Mutating a minibinder against a MOSC domain protein

The target is a MOSC domain-containing protein from Alkaliphilus.

Target sequence: MASIISINPKKINENRILPPSKIQISHENFIAKTSCDRQISFITLEGENRLREDERKGFCHSRFKADLVIEGLSVADLKLKDKVRLGTAIIEISEVGKECHKTCPAFSEGISCEINQLIFFGRIIAEGDVKIGNKIYFM

Starting binder sequence: GKLPFSEEIVEDAIKNAQDYLDENPDATKEDMLDFIIDIIKVLGRVYVSSSQKNELLREIRKAAKDPNATPESLIKDFENLLERLL

This is the structural model for those sequences.
């Protein structure tokens, strides 16, 4: 049973000291600069823990921060265009796994990273409210 | 030896910078410059010569000094610089 563990928005109030316990999933709060396919980002709790505990091997380890940390699902089971309900919002899965680059230090040095397999992205189909502890329902 | 420097690697480097900006929509031009510099360091280890790496570093830092530079314009400048090496 999948659920939201933490919420880490990039543009919610620059004075906030602690991550919020809830957020409105909206086009105003989640803006993609070059591709609408990465409007909102997800990482599993396992992925988040690996980012924190691993040596800084690739660009993700020093720079990637997902909007939502989730637990209780396998990214490998997701399919493009799957729709999920998060609280009252609906997200369409737009990228399963994070595409890696041949110009990433981990790839170019032949180091197994595997973080990319713990990340996925979506776009907002229906705006809504989500909070920590909300379950994730496949539609 | 080094791996071949090709149009495929140019496309990858630019997509990498574009993906960074999508993941970090509030990135400043300084943030983008730092990321592009890290890409150039990878290029210098694997795909291009030390002299080409140093030229890329010099040119991208020069581009970032333009007060009108933006993260998007730096990505385009980077692409143009890489195209000249093909």
């Amino acid at each position: 049973m999948a659920s939201i563990i933490s919420i880490n928005p990039k543009k919610i109030n620059e004075n906030r000291i602690l991550p919020p316990s809830k957020i409105q999933i909206s086009h105003e709060n989640f803006i993609a600069k070059t591709s609408c396919d990465r409007q909102i980002s997800f990482i599993t709790l396992e992925g988040e823990n690996r980012l924190r505990e691993d040596e800084r091997k690739g660009f993700c380890h020093s720079r990637f921060k997902a909007d939502l940390v989730i637990e209780g699902l396998s990214v490998a089971d997701l399919k493009l265009k799957d729709k999920v309900r998060l609280g009252t919002a609906i997200i369409e899965i737009s990228e399963v796994g994070k595409e890696c680059h041949k110009t990433c230090p981990a790839f170019s040095e032949g180091i197994s990273c595997e973080i990319n397999q713990l990340i996925f992205f979506g776009r907002i189909i229906a705006e809504g409210d989500v909070k920590i502890g909300n379950k994730i329902y496949f539609m | 030896g080094k791996l071949p420097f090709s149009e495929e690697i140019v496309e990858d480097a630019i997509k990498n910078a574009q993906d960074y900006l999508d993941e970090n929509p509030d990135a400043t031009k300084e943030d983008m410059l730092d990321f592009i510099i890290d890409i150039i360091k990878v290029l210098g280890r694997v795909y291009v010569s030390s002299s080409q790496k140093n030229e890329l570093l010099r040119e991208i830092r020069k581009a970032a000094k333009d007060p009108n530079a933006t993260p998007e314009s730096l990505i385009k400048d980077f692409e143009n610089l890489l195209e000249r090496l093909l």

Every structure and outcome here is computed, with no laboratory measurement behind it.

Problem 1. The starting binder is the first incumbent, the design to beat. Its Leu21, in helix 1, rests against the target's Lys33. What does L21M do?

Solution. The mutation is predicted to be neutral, and the incumbent stays. Met21 only grazes target Lys33 and Thr34, and binder Asp22 loses its hydrogen bonds to the target backbone. These contacts apparently count for little.

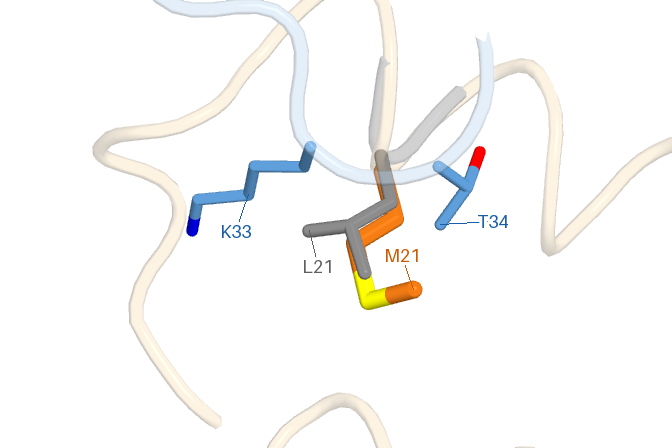
L21M beside target Lys33 and Thr34, with the old side chain in gray, the new one in orange and target residues in blue. Each close-up shows one of several predicted models, with close polar atoms joined by dashes; a bond that most other predictions lack is treated as absent in the text.

Problem 2. L21D puts an acid in place of the same leucine, next to target Lys33. How does it compare?

Solution. Predicted affinity is higher, and this variant becomes the incumbent. Asp21 forms a salt bridge with Lys33, and binder Lys15 gains one with target Glu99. A carboxylate probably suits this site because it complements the lysine's charge, which neither leucine nor methionine can do.

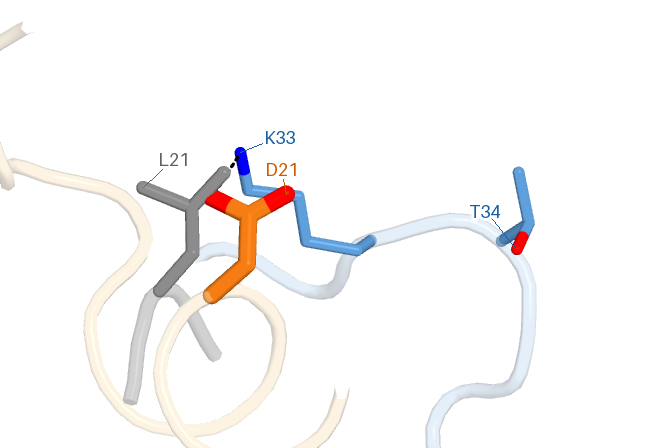
L21D with target Lys33 and Thr34.

Problem 3. Binder Asp38, in helix 2, lies against target Phe59 and forms a salt bridge with target Arg63. What is the effect of D38I?

Solution. It is predicted to be strongly deleterious. Ile38 contacts both residues but cannot pair with the arginine's charge, and binder Asn16 loses its hydrogen bond to target Thr103. The added hydrophobic contact seems a poor substitute for these polar interactions.

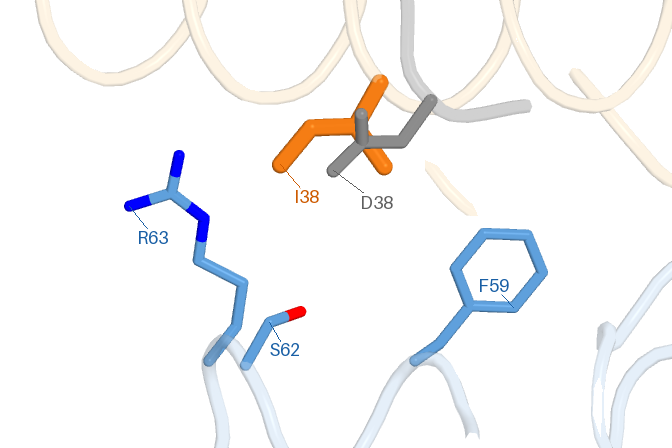
D38I with target Phe59, Ser62 and Arg63.

Problem 4. D21S/D38A/I39A shortens three binder side chains. Asp21 pairs with target Lys33, Asp38 meets target Phe59 and Arg63, and Ile39 sits on target Phe59 and Thr103. How does the variant fare?

Solution. Predicted affinity is far lower, and no reliable bound arrangement emerges. The variant strips charged groups and hydrophobic bulk together, so the loss cannot be assigned to any one mutation.

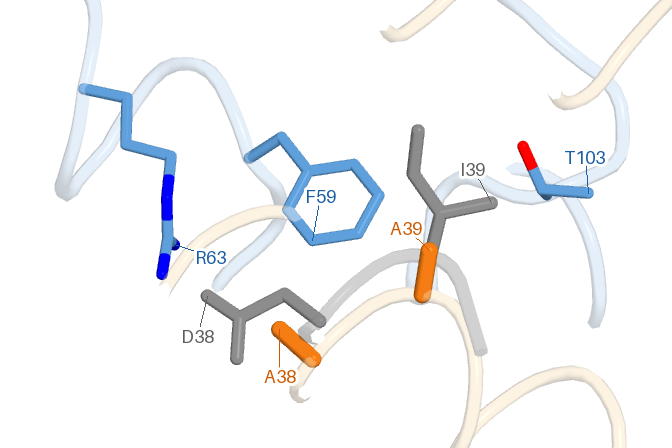
D38A/I39A with target Phe59, Arg63 and Thr103.

Problem 5. Binder Glu8, in helix 1, pairs with target Lys102. Pro25, in the following loop, rests on target Ile31 and Lys33, and Asp34, in helix 2, skims target Arg63. What follows from E8W/P25L/D34I?

Solution. The combination is predicted to be strongly deleterious. Trp8 lies against Lys102 without a salt bridge, while Leu25 and Ile34 keep their predecessors' neighbors. Removing acids near basic target residues may hurt, as may loosening the loop, but this variant cannot separate those effects.

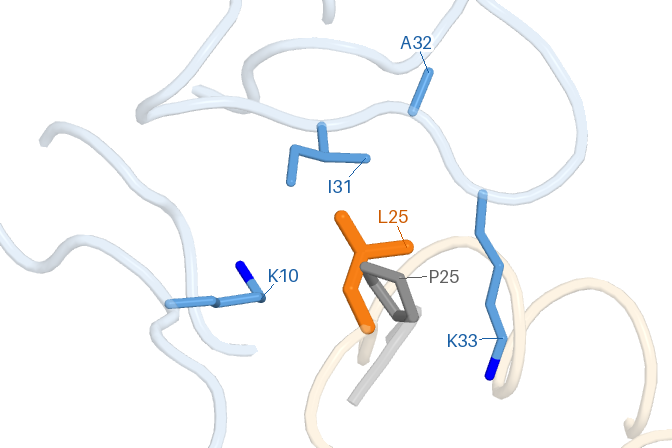
P25L with target Lys10, Ile31, Ala32 and Lys33.

Problem 6. E8D/D26N/I39R changes the binder's partner for target Lys102, a loop aspartate at the edge of target Lys10, and the isoleucine on target Phe59 and Thr103. What happens?

Solution. Predicted affinity drops sharply, and the binder cannot be placed with confidence. A long, charged arginine at a hydrophobic contact is a plausible cause, though the other two mutations may contribute.

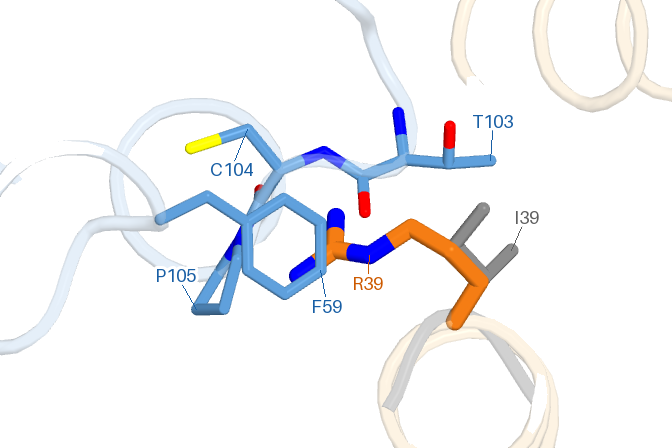
I39R, overlaid on the incumbent's pose, with target Phe59, Thr103, Cys104 and Pro105.

Problem 7. In helix 1, binder Asp19 pairs with target Arg38 and hydrogen-bonds to His101, but also sits near the like-charged Glu99. Binder Asp22 lightly touches target Lys33, Ser35 and Arg38, and binder Glu72, in helix 4, pairs with Lys33. What does D19N/D22R/E72D do?

Solution. It is predicted to be beneficial, and all three mutations pass into the new incumbent. Asn19 gives up the salt bridge but hydrogen-bonds to Glu99, His101 and, through a backbone contact, Arg38. Arg22 forms salt bridges with target Asp37 and Glu95, despite lying near the positive Arg38. Asp72 hardly reaches Lys33. Better matching to the target's acids probably explains the gain, although no mutation is tested alone.

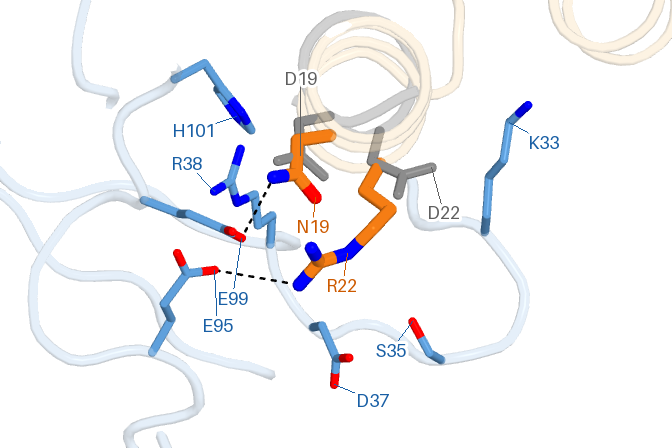
D19N/D22R with target Asp37, Arg38, Glu95, Glu99 and His101.

Problem 8. Binder Phe35, in helix 2, lies against target Phe59 and Arg63. F35Y adds a hydroxyl to its ring. What is the result?

Solution. Predicted affinity is much lower. Tyr35 meets the same residues, but the binder shifts and helix 1 loses packing against target Arg38, Glu99 and Lys102. The site may have little tolerance for a polar group on this side chain.

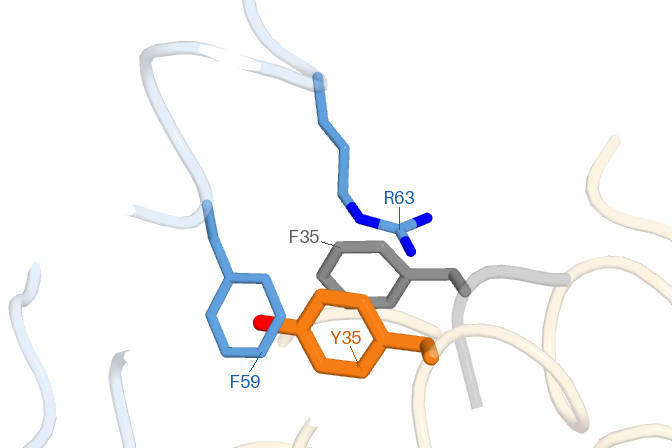
F35Y with target Phe59 and Arg63.

Problem 9. Binder Glu8 pairs with target Lys102, Tyr20 grazes target Arg63, and Asp38 pairs with that arginine beside target Phe59. How does E8K/Y20L/D38Q compare?

Solution. The variant is predicted to be strongly deleterious and yields no trustworthy pose. Lys8 would face another lysine, and Gln38 has no charge to offer Arg63. Either could matter, as could the loss of the tyrosine.

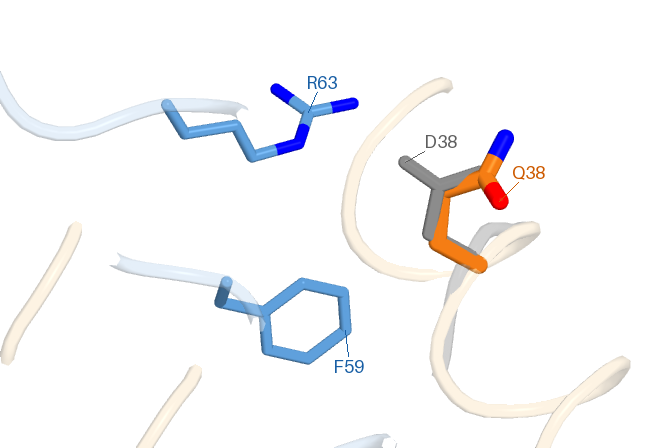
D38Q, overlaid on the incumbent's pose, with target Phe59 and Arg63.

Problem 10. Binder Asp12, in helix 1, nestles against target His101 and Lys102. It hydrogen-bonds to the backbone of Lys102 and Thr103 and to the Thr103 side chain. What does D12T do?

Solution. Predicted affinity falls steeply, leaving the binder's position uncertain. A carboxylate can accept hydrogen bonds from several directions, and threonine's shorter reach and lone hydroxyl probably cannot hold this target loop in the same way.

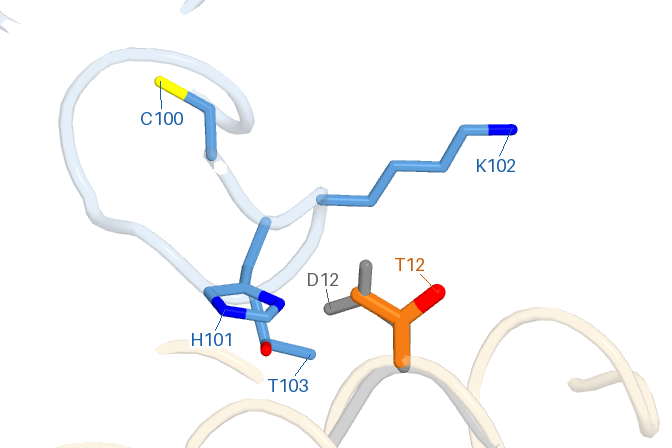
D12T, overlaid on the incumbent's pose, with target Cys100, His101, Lys102 and Thr103.

Problem 11. Binder Lys15, in helix 1, runs along target Glu99 and His101 and forms a salt bridge with the glutamate. What is the effect of K15N?

Solution. This mutation is predicted to be strongly deleterious, with no dependable model of the complex. Asparagine is short and neutral, so it likely forfeits both the packing and the charge pair.

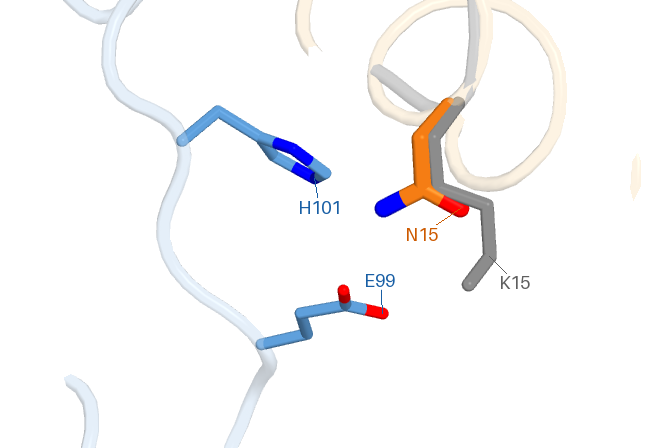
K15N, overlaid on the incumbent's pose, with target Glu99 and His101.

Problem 12. Binder Ala13, in helix 1, makes only slight contact with target Thr103. How does A13F fare?

Solution. Its predicted affinity is far below the incumbent's. Phe13 packs against target Phe59 and Thr103, but binder Asn16 loses its hydrogen bond to Thr103, and binder Ile9 and Asp12 no longer pack against target Lys102. The ring seems to gain contact by disturbing the fit of its neighbors.

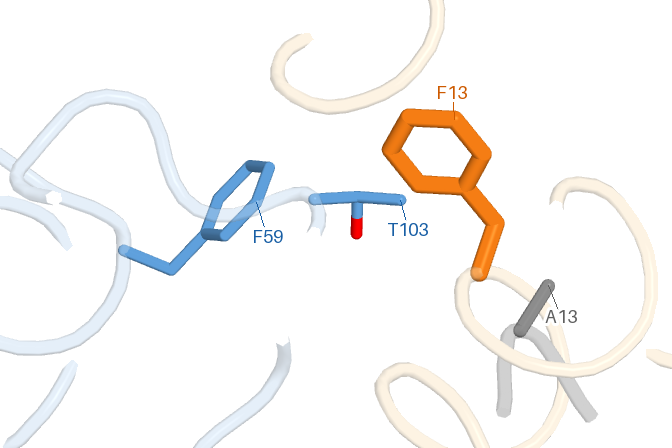
A13F with target Phe59 and Thr103.

Problem 13. Y20D places an acid in helix 1 where binder Tyr20 brushes target Arg63. What happens?

Solution. The change is predicted to be strongly deleterious. Asp20 does form a salt bridge with Arg63, but binder Asp38 loses its own. Binder Asn19 also loses its hydrogen bond to target Glu99, and binder Arg22 its pairing with target Glu95. Tyrosine may help hold the surrounding interface in register despite touching the target so little.

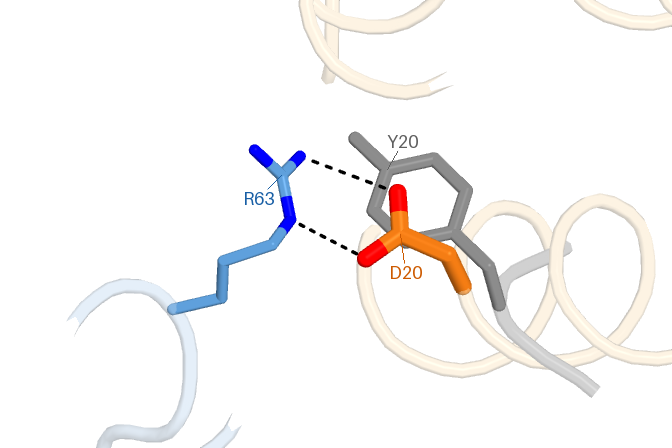
Y20D with target Arg63.

Problem 14. D38E keeps the charge of binder Asp38, which meets target Phe59 and pairs with Arg63, and lengthens it by one methylene. How does it compare?

Solution. Predicted affinity is lower, though the drop is smaller than with isoleucine. Glu38 still rests on Phe59 but makes no salt bridge with Arg63. Charge alone is apparently insufficient, and aspartate's length seems to place the carboxylate where the arginine can use it.

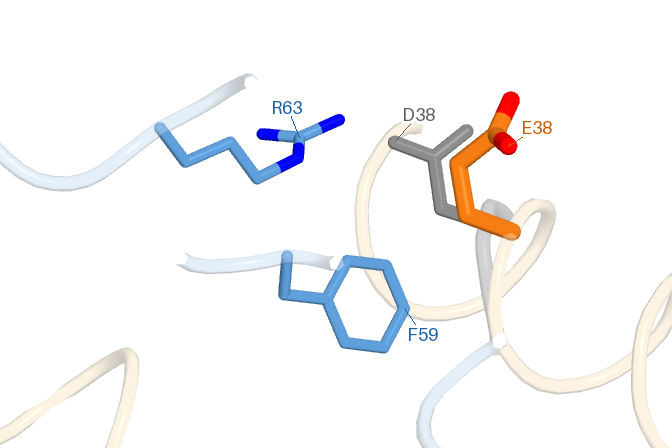
D38E with target Phe59 and Arg63.

Problem 15. Binder Arg22 pairs with target Asp37 and Glu95. Binder Glu23 pairs with target Arg38 and Lys98 while touching Phe64 and Phe121, and binder Leu43, in helix 2, grazes target Thr103. What does R22K/E23I/L43V do?

Solution. The variant is predicted to be strongly deleterious, and its placement is unresolved. E23I is the most drastic change, removing an acid between basic residues, but the two conservative mutations cannot be cleared of blame.

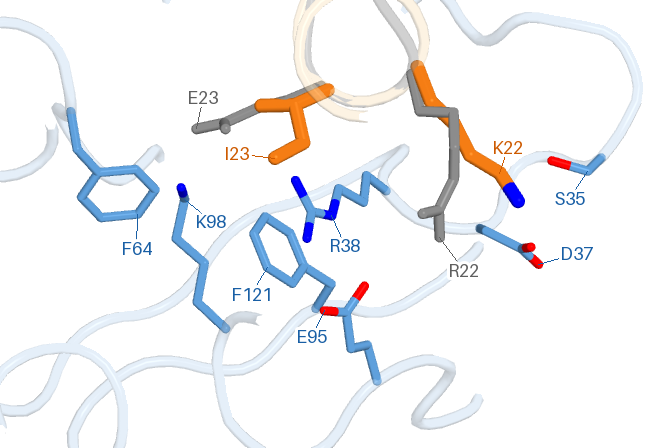
R22K/E23I, overlaid on the incumbent's pose, with target Asp37, Arg38, Phe64, Glu95, Lys98 and Phe121.

Problem 16. Binder Val42, in helix 2, sits against target Thr103, Cys104 and Pro105. What follows from V42K?

Solution. Predicted affinity is much lower, and no convincing complex is found. This uncharged patch probably suits a compact hydrophobic residue and offers little to a long, positive one.

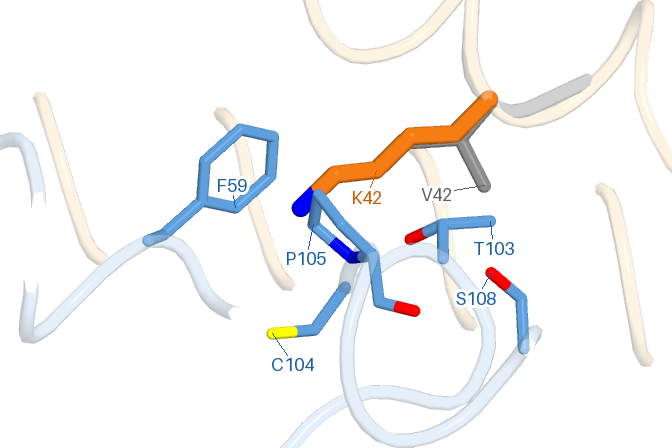
V42K, overlaid on the incumbent's pose, with target Phe59, Thr103, Cys104, Pro105 and Ser108.

Problem 17. F35E replaces the binder ring that lies on target Phe59 and Arg63 with an acid. What is the outcome?

Solution. It is predicted to be strongly deleterious, without a credible pose. Glutamate could in principle pair with Arg63, but it gives up the aromatic surface against Phe59. Together with F35Y, this suggests that the site prefers a wholly nonpolar ring.

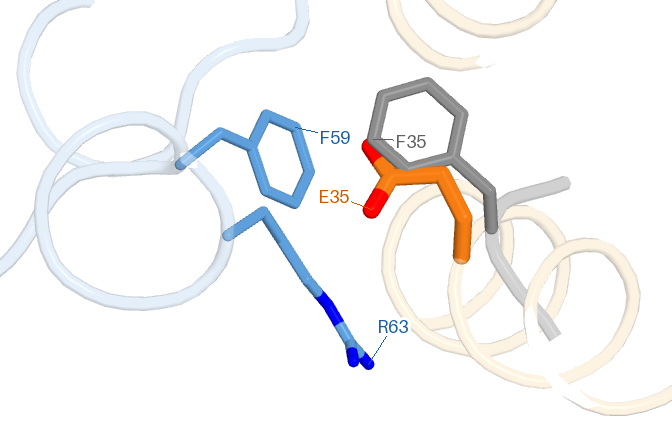
F35E, overlaid on the incumbent's pose, with target Phe59 and Arg63.

Problem 18. Binder Tyr20 skims target Arg63, Pro25 rests on target Ile31, Ala32 and Lys33, and Val46, in helix 2, touches target Ser108. How does Y20D/P25F/V46H fare?

Solution. Predicted affinity is far lower. The binder shifts, and its Lys15 parts from target Glu99 and His101. Asp20 now grazes target Thr34 and Arg38, Phe25 retains only Lys33, and His46 adds a hydrogen bond to the Ser108 backbone. Since Y20D alone is predicted to be strongly deleterious, little can be inferred about the other mutations.

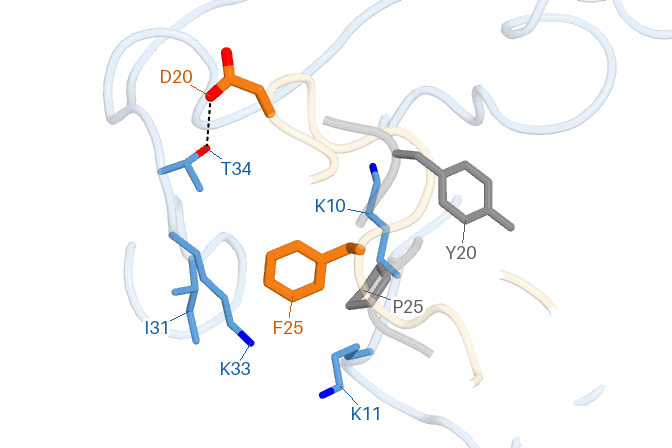
Y20D/P25F, with the old binder overlaid on the new pose, near target Lys10, Lys11, Ile31, Lys33 and Thr34.

Problem 19. D38Y puts an aromatic ring where binder Asp38 meets target Phe59 and Arg63. What does it do?

Solution. The mutation is predicted to be strongly deleterious, and the bound arrangement is in doubt. Tyrosine is bulky and cannot supply the salt bridge. Like the other replacements here, it points to a need for a short acid.

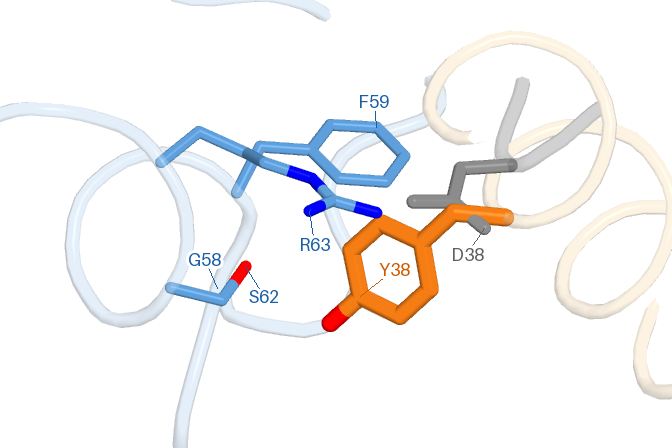
D38Y, overlaid on the incumbent's pose, with target Gly58, Phe59, Ser62 and Arg63.

The best design overall is the variant from Problem 7, which carries D19N/L21D/D22R/E72D relative to the start. Its predicted affinity is higher than the starting binder's, and its interface is modelled with confidence.

Final binder sequence: GKLPFSEEIVEDAIKNAQNYDRENPDATKEDMLDFIIDIIKVLGRVYVSSSQKNELLREIRKAAKDPNATPDSLIKDFENLLERLL

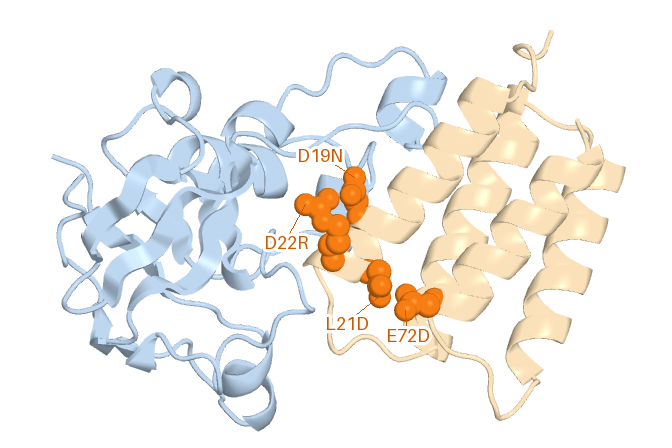
The whole final complex, with the target in pale blue, the binder in pale orange and the side chains that differ from the start as orange spheres.

The predictions favor a binder whose first helix matches the target's charges and hydrogen-bonding groups closely. They support aspartate at binder position 12 for the target loop from His101 to Thr103, lysine at 15 for target Glu99, and aspartate at 21 for target Lys33. Asparagine at 19 and arginine at 22, facing the target's acids, are favored as part of a group. Binder Glu8 and Glu23 also form salt bridges, but are only ever changed alongside other residues.

On the second helix, the predictions favor phenylalanine at 35 and aspartate at 38 against target Phe59 and Arg63, with a compact hydrophobic residue at 42 against Thr103 to Pro105. Isoleucine at 39 likely belongs to the same hydrophobic patch, on less direct evidence.

They argue against polar or charged groups at binder positions 35 and 42, a longer or uncharged side chain at 38, a bulky ring at 13, and aspartate in place of Tyr20. A new contact or salt bridge can accompany lower predicted affinity when established ones are lost, so each mutation is best judged across the whole interface.